# Mutating a nanobody against ribosomal protein bS6

The target, small ribosomal subunit protein bS6: MRHYEVMVILDPDLEERAVSPLIETFLAVVRNGGGKVEKVDTWGRRRLSYEINKKPEGIYSVIDINATPDVVKELDRQLNLNESVLRTKVLRPETH

The starting nanobody: QVQLVESGGGLVQAGGSLKVSCAASGRSVDDLTMAWFRQAPGKEREFVSGIQWEGLTEYADSVKGRFTISRDNTKNTVSLQMDSLKPEDTAVYYCAASTRFYRTISSPSLYSYWGQGTQVTVSS

Here is the predicted structure of the unmutated complex.
């Protein structure tokens, strides 16, 4: 089990009410793989420096989890398959 | 551990341009929150600009429209292009880094890694 921060950029055309249910589907991937979700922090819309899929902004959410590398790999795979997910980034914060 | 080395400082006339760069080692700049701070003699260190993954950038109001922060993953550097320089921009410019994402990145307390600084002097 290791701590990961996962940043997700979602399609800005999503209705506000659709954001949390979508995120919950990805949290289920973590929990079903035996991981633990520590925090979900949705920042809201932010302007992108470049367009992604012709979109000049995205909805940012940061998810703190404790999971195995295999669970994180599966989460990243599922995120990359979803058409409402523009980008993902997985960080391992300072380990100490 | 992350190590940061600034370069590119110098003397420039008001209205001129200068680019400062920060070379990171130990971790990809793509995996860091990075920022520039500056400090003039007798003043506190102040936020100039910062960048997080996927082009999330912030600028202090005093530099918006004149300064541009950018990232080069090939060189593992973050750079600050400074245009329309004013004497008030004279300072030592410090590069800082954190291994986490933040909603706002302007507080110096967020950063665990700091460079030694590079002097920028703008003459009238």
């Amino acid at each position: 089990m290791r701590h990961y921060e996962v940043m997700v950029i979602l399609d800005p055309d999503l209705e506000e009410r659709a954001v949390s249910p979508l995120i919950e589907t990805f949290l289920a991937v973590v929990r079903n793989g035996g991981g633990k979700v520590e925090k979900v922090d949705t920042w809201g819309r932010r302007r992108l420096s470049y367009e992604i899929n012709k979109k000049p902004e995205g909805i940012y959410s940061v998810i703190d989890i404790n999971a195995t590398p295999d669970v994180v790999k599966e989460l990243d795979r599922q995120l990359n398959l979803n058409e409402s997910v523009l980008r993902t980034k997985v960080l391992r914060p300072e380990t100490h | 551990q992350v190590q940061l080395v600034e370069s590119g400082g110098g003397l420039v006339q008001a209205g001129g341009s200068l680019k400062v760069s920060c070379a990171a080692s130990g971790r990809s700049v793509d995996d860091l929150t990075m920022a520039w701070f500056r400090q003039a003699p007798g003043k506190e260190r102040e936020f100039v600009s910062g960048i997080q993954w996927e082009g999330l950038t912030e600028y202090a109001d005093s530099v918006k429209g004149r300064f541009t922060i950018s990232r080069d993953n090939t060189k593992n550097t973050v750079s600050l292009q400074m245009d329309s320089l004013k004497p008030e921009d004279t300072a030592v410019y410090y590069c800082a880094a954190s291994t986490r994402f933040y909603r706002t990145i302007s507080s110096p307390s967020l950063y665990s890694y700091w460079g030694q600084g590079t002097q920028v002097t703008v003459s009238s």

The site is a stretch of the target's β-sheet, including Met7, Trp43 and Lys89, together with neighboring loops. All three nanobody CDRs reach it. Numbering runs sequentially along each chain, without an antibody scheme.

Structures and binding effects here are inferred by computation, not observed. Every mutation is in the nanobody, and each mutant is compared with the parent, the best design so far.

## Arginine in place of Phe101

Phe101, in CDR3, lies against the target's Met7, Trp43, Lys89 and Leu91, and its backbone hydrogen-bonds to Glu5. With arginine here, predicted affinity falls. Arginine touches Glu5, Met7 and Trp43 but loses the other contacts and the hydrogen bond. This largely greasy patch probably accommodates charge poorly.

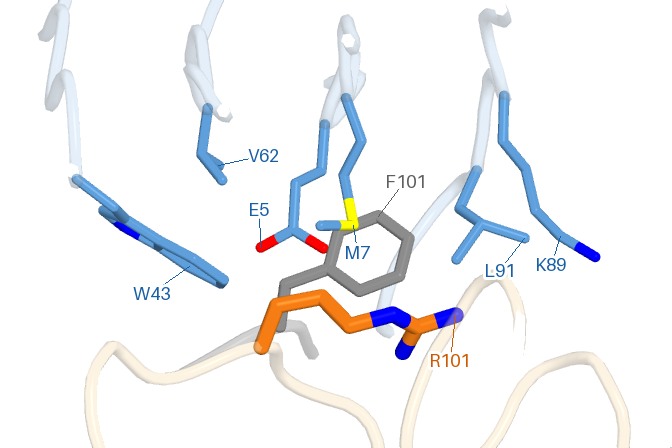
Arginine (new, orange) in place of Phe101 (old, gray), with target residues including Met7 and Trp43 in blue. The close-ups each come from a single predicted structure, whose polar contacts are dashed; the text counts only contacts that most of the models share.

## Glycine in place of Arg103

Arg103, also in CDR3, forms a salt bridge with the target's Asp41, rests against Trp43, and makes backbone-mediated hydrogen bonds with Thr42 and Arg46. In the model, this mutant looks like a large step backward. No reliable docking emerges, suggesting that the arginine anchors the loop.

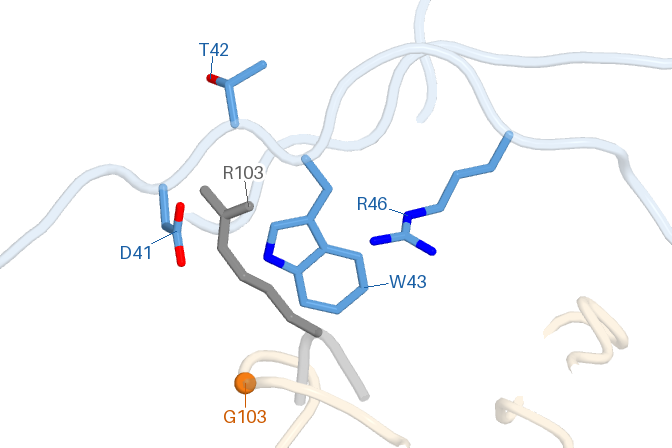
Glycine in place of Arg103, with target Asp41, Thr42, Trp43 and Arg46.

## Asparagine in place of Leu56

Leu56, in CDR2, sits against the target's Trp43, Arg46 and Tyr60. The mutation is predicted to enhance affinity, and this mutant becomes the parent. Asn56 touches Leu48 and hydrogen-bonds to Tyr60 and the backbone of Arg47 and Ser49. The nanobody's Glu54 and Thr57 gain hydrogen bonds to Tyr60 and Ser49, respectively. An amide can both donate and accept, which probably suits this exposed backbone.

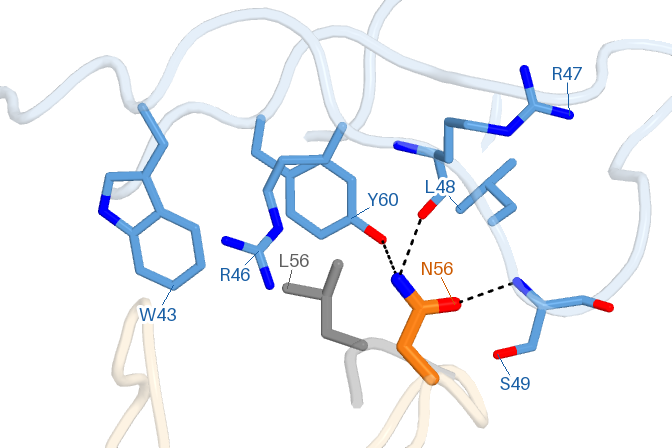
Asparagine in place of Leu56, with target Arg47, Leu48, Ser49 and Tyr60.

## Glycine in place of Arg103, with Asn56 present

In the new parent, Arg103 still engages the target's Asp41, Trp43 and Arg46. Predicted binding is severely impaired by glycine. Again the complex cannot be placed with confidence, so the CDR2 gain apparently cannot compensate.

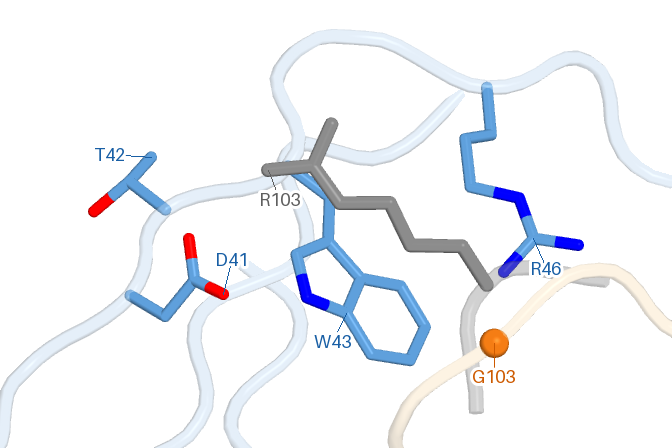
Glycine in place of Arg103, beside target Asp41, Trp43 and Arg46.

## Leucine in place of Asp30

Asp30, in CDR1, hydrogen-bonds through its backbone to the target's Lys89. With leucine, the modelled hold is neither tighter nor looser, and the parent stays. Leucine only grazes Lys89, and CDR2 loses contacts with Leu48 and Ser49, so Asp30 seems dispensable.

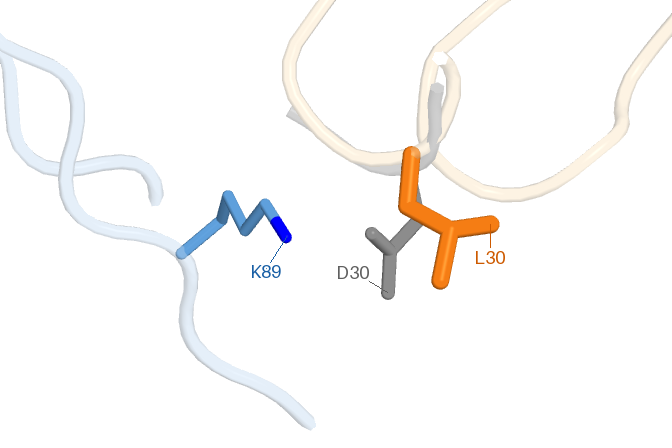
Leucine in place of Asp30, with target Lys89.

## Aspartate in place of Arg103

This mutation reverses the charge that pairs with the target's Asp41. Affinity is expected to drop sharply. No credible binding arrangement is found; a carboxylate would lose the salt bridge and could repel Asp41.

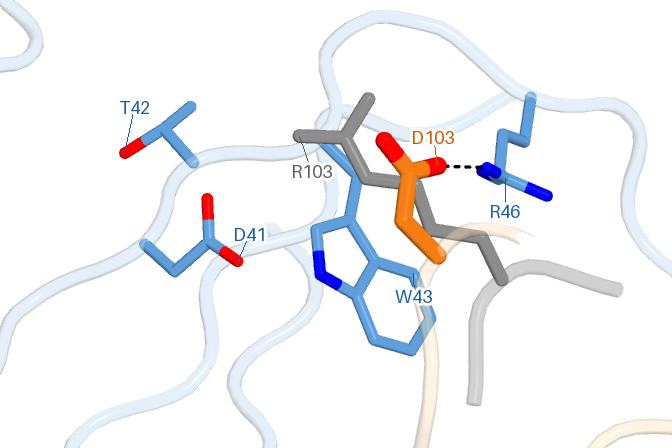
Aspartate in place of Arg103, with target Asp41 and Trp43.

## Isoleucine in place of Arg103

Isoleucine puts a branched hydrocarbon where arginine meets the target's Asp41 and Trp43. Computationally, this looks like a major setback. The docking is again uncertain, and hydrophobic bulk alone seems no substitute for arginine's reach and charge.

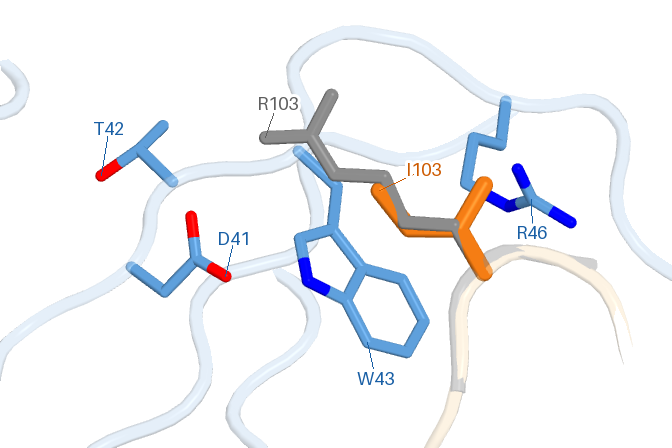
Isoleucine in place of Arg103, with target Asp41 and Trp43.

## Tryptophan in place of Thr99

Thr99, in CDR3, touches the target's Glu94 and hydrogen-bonds to its backbone. The mutation is predicted to lower affinity. Tryptophan merely brushes Leu91 and Pro93, and the hydrogen bond disappears. The nanobody's Arg100 gains a salt bridge to Asp64 but loses Pro93. The indole is probably too bulky to settle here.

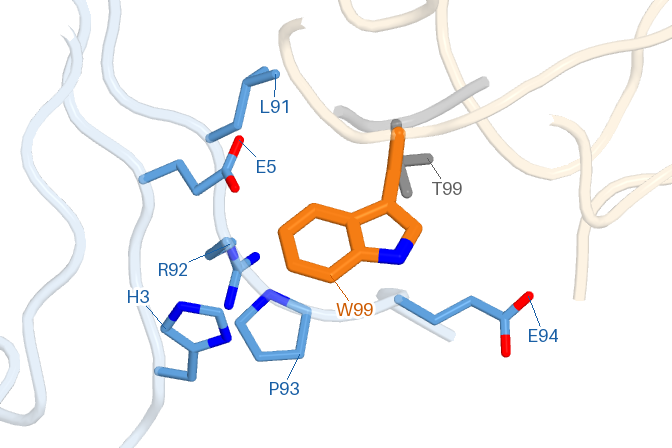
Tryptophan in place of Thr99, with target Leu91, Pro93 and Glu94.

## Tyrosine in place of Thr99

Tyrosine keeps a hydroxyl where threonine bonds to the backbone of the target's Glu94. Modelled binding is impaired. Tyr99 contacts Pro93 and Glu94 and hydrogen-bonds to the latter, but no longer to its backbone. Both aromatics lose that bond, which may need threonine's short reach.

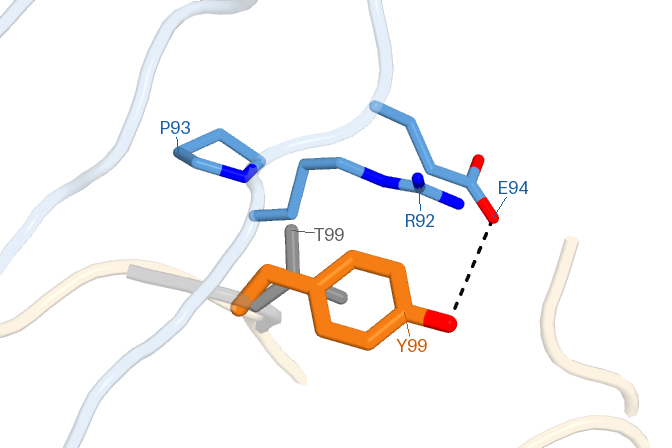
Tyrosine in place of Thr99, with target Arg92, Pro93 and Glu94.

## Serine in place of Asn56

Asn56 touches the target's Leu48 and hydrogen-bonds to Arg47, Ser49 and Tyr60. With serine, the predicted hold is looser. Ser56 scarcely reaches Ser49, and the nanobody's Thr57 loses its bond to that residue, although Glu54 gains one. Polarity alone seems insufficient without the amide's length.

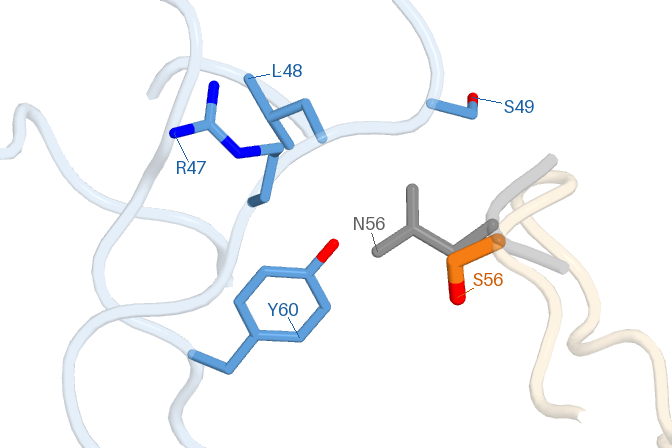
Serine in place of Asn56, with target Arg47, Leu48, Ser49 and Tyr60.

## Phenylalanine in place of Tyr102

Tyr102, in CDR3, makes only glancing contact with the target's Trp43. Without its hydroxyl, predicted affinity stays about the same, and the parent is kept. Phenylalanine is equally peripheral, so the hydroxyl probably contributes little.

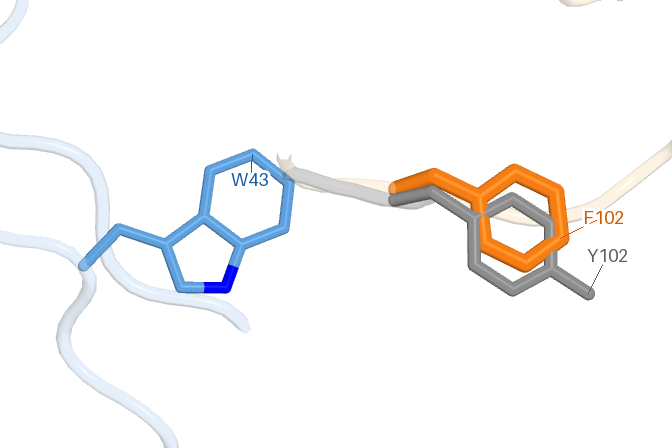
Phenylalanine in place of Tyr102, with target Trp43.

## Valine in place of Phe101

In this parent, Phe101 contacts the target's Glu5, Val6, Met7, Trp43, Val62, Lys89 and Leu91. In the model, valine looks like a wash, so phenylalanine stays. Valine keeps the backbone bond to Glu5 and touches Met7, Trp43 and Val62, while the nanobody's Arg100 gains a salt bridge to Asp64. Covering the hydrophobic center may be enough.

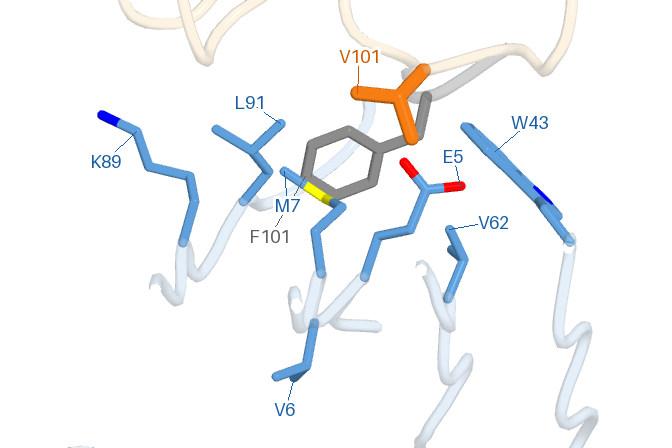
Valine in place of Phe101, with target Met7, Trp43 and Val62.

## Glycine in place of Phe101

This mutation removes the side chain covering the target's Met7, Trp43 and Val62. It is computed to reduce affinity. Only the backbone bond to Glu5 survives at this position, and the nanobody's Trp53 trades Ile9 and Thr88 for Glu5 and Leu91. That shift apparently cannot replace the missing packing.

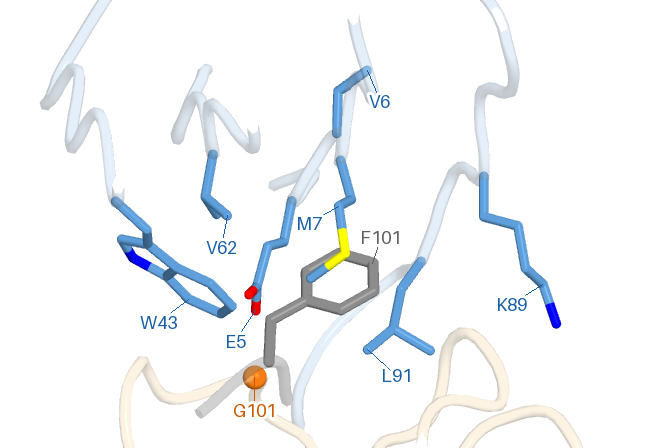
Glycine in place of Phe101, with target Glu5, Met7, Trp43 and Val62.

## Proline in place of Arg103

Proline brings a rigid, neutral ring where arginine engages the target's Asp41, Trp43 and Arg46. Predicted binding is impaired, though less than with the other replacements here. The salt bridge goes, but the Trp43 contact and backbone bond to Arg46 remain, perhaps because proline holds the loop in shape.

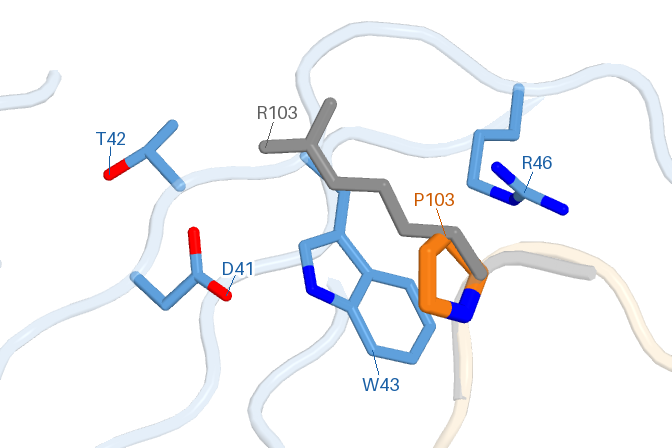
Proline in place of Arg103, with target Asp41, Trp43 and Arg46.

## Lysine in place of Phe101

Lysine puts a flexible, charged chain where the ring meets the target's Met7, Trp43 and Val62. The modelled hold is far looser, with no dependable docking. Burying charge is probably costly, though the contacts do not explain why lysine fares worse than arginine did in the earlier parent.

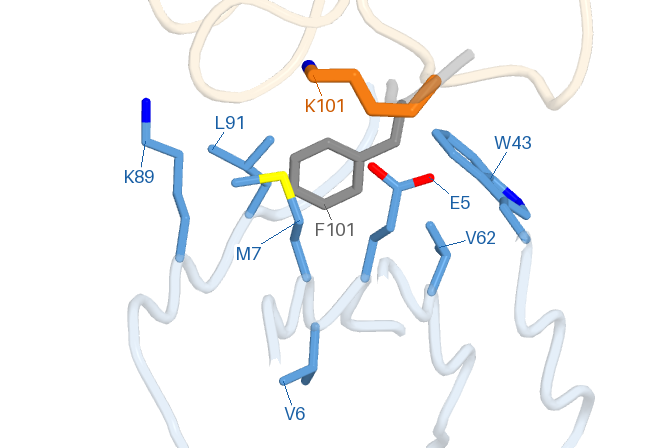
Lysine in place of Phe101, with target Met7, Trp43, Val62 and Lys89.

## Glutamate in place of Tyr102

Here an acid replaces the ring that skims the target's Trp43. Affinity is predicted to increase, and this mutant becomes the parent. Glu102 also just skims Trp43, so direct contacts do not explain the gain.

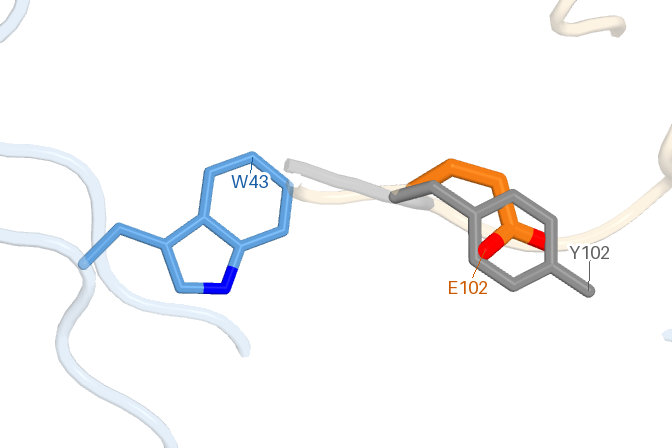
Glutamate in place of Tyr102, with target Trp43.

## What the predictions favor

The best design carries asparagine in place of Leu56 and glutamate in place of Tyr102. It is predicted to bind far better than the start, with moderate confidence in the modelled interface.

Its sequence: QVQLVESGGGLVQAGGSLKVSCAASGRSVDDLTMAWFRQAPGKEREFVSGIQWEGNTEYADSVKGRFTISRDNTKNTVSLQMDSLKPEDTAVYYCAASTRFERTISSPSLYSYWGQGTQVTVSS

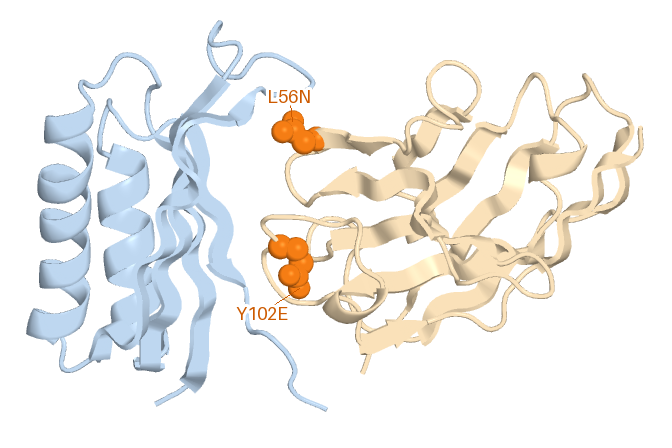
The final complex, with the target pale blue, the nanobody pale orange and the mutated side chains as orange spheres.

The predictions favor a nanobody with arginine at 103, reaching the target's Asp41 alongside Trp43, and a hydrophobic residue at 101, phenylalanine or valine, over Met7, Trp43 and Val62. They favor asparagine at 56 for the Arg47–Ser49 backbone and Tyr60, and a compact threonine at 99 for the Glu94 backbone. Glutamate is preferred at 102 for unclear reasons, while position 30 tolerates leucine. The nanobody's Asp31, Trp53 and Arg100 also contribute contacts but remain untested.

The changes to avoid, on these predictions, are replacing Arg103, putting positive charge or glycine at 101, crowding 99 with an aromatic ring, and shortening Asn56 to serine.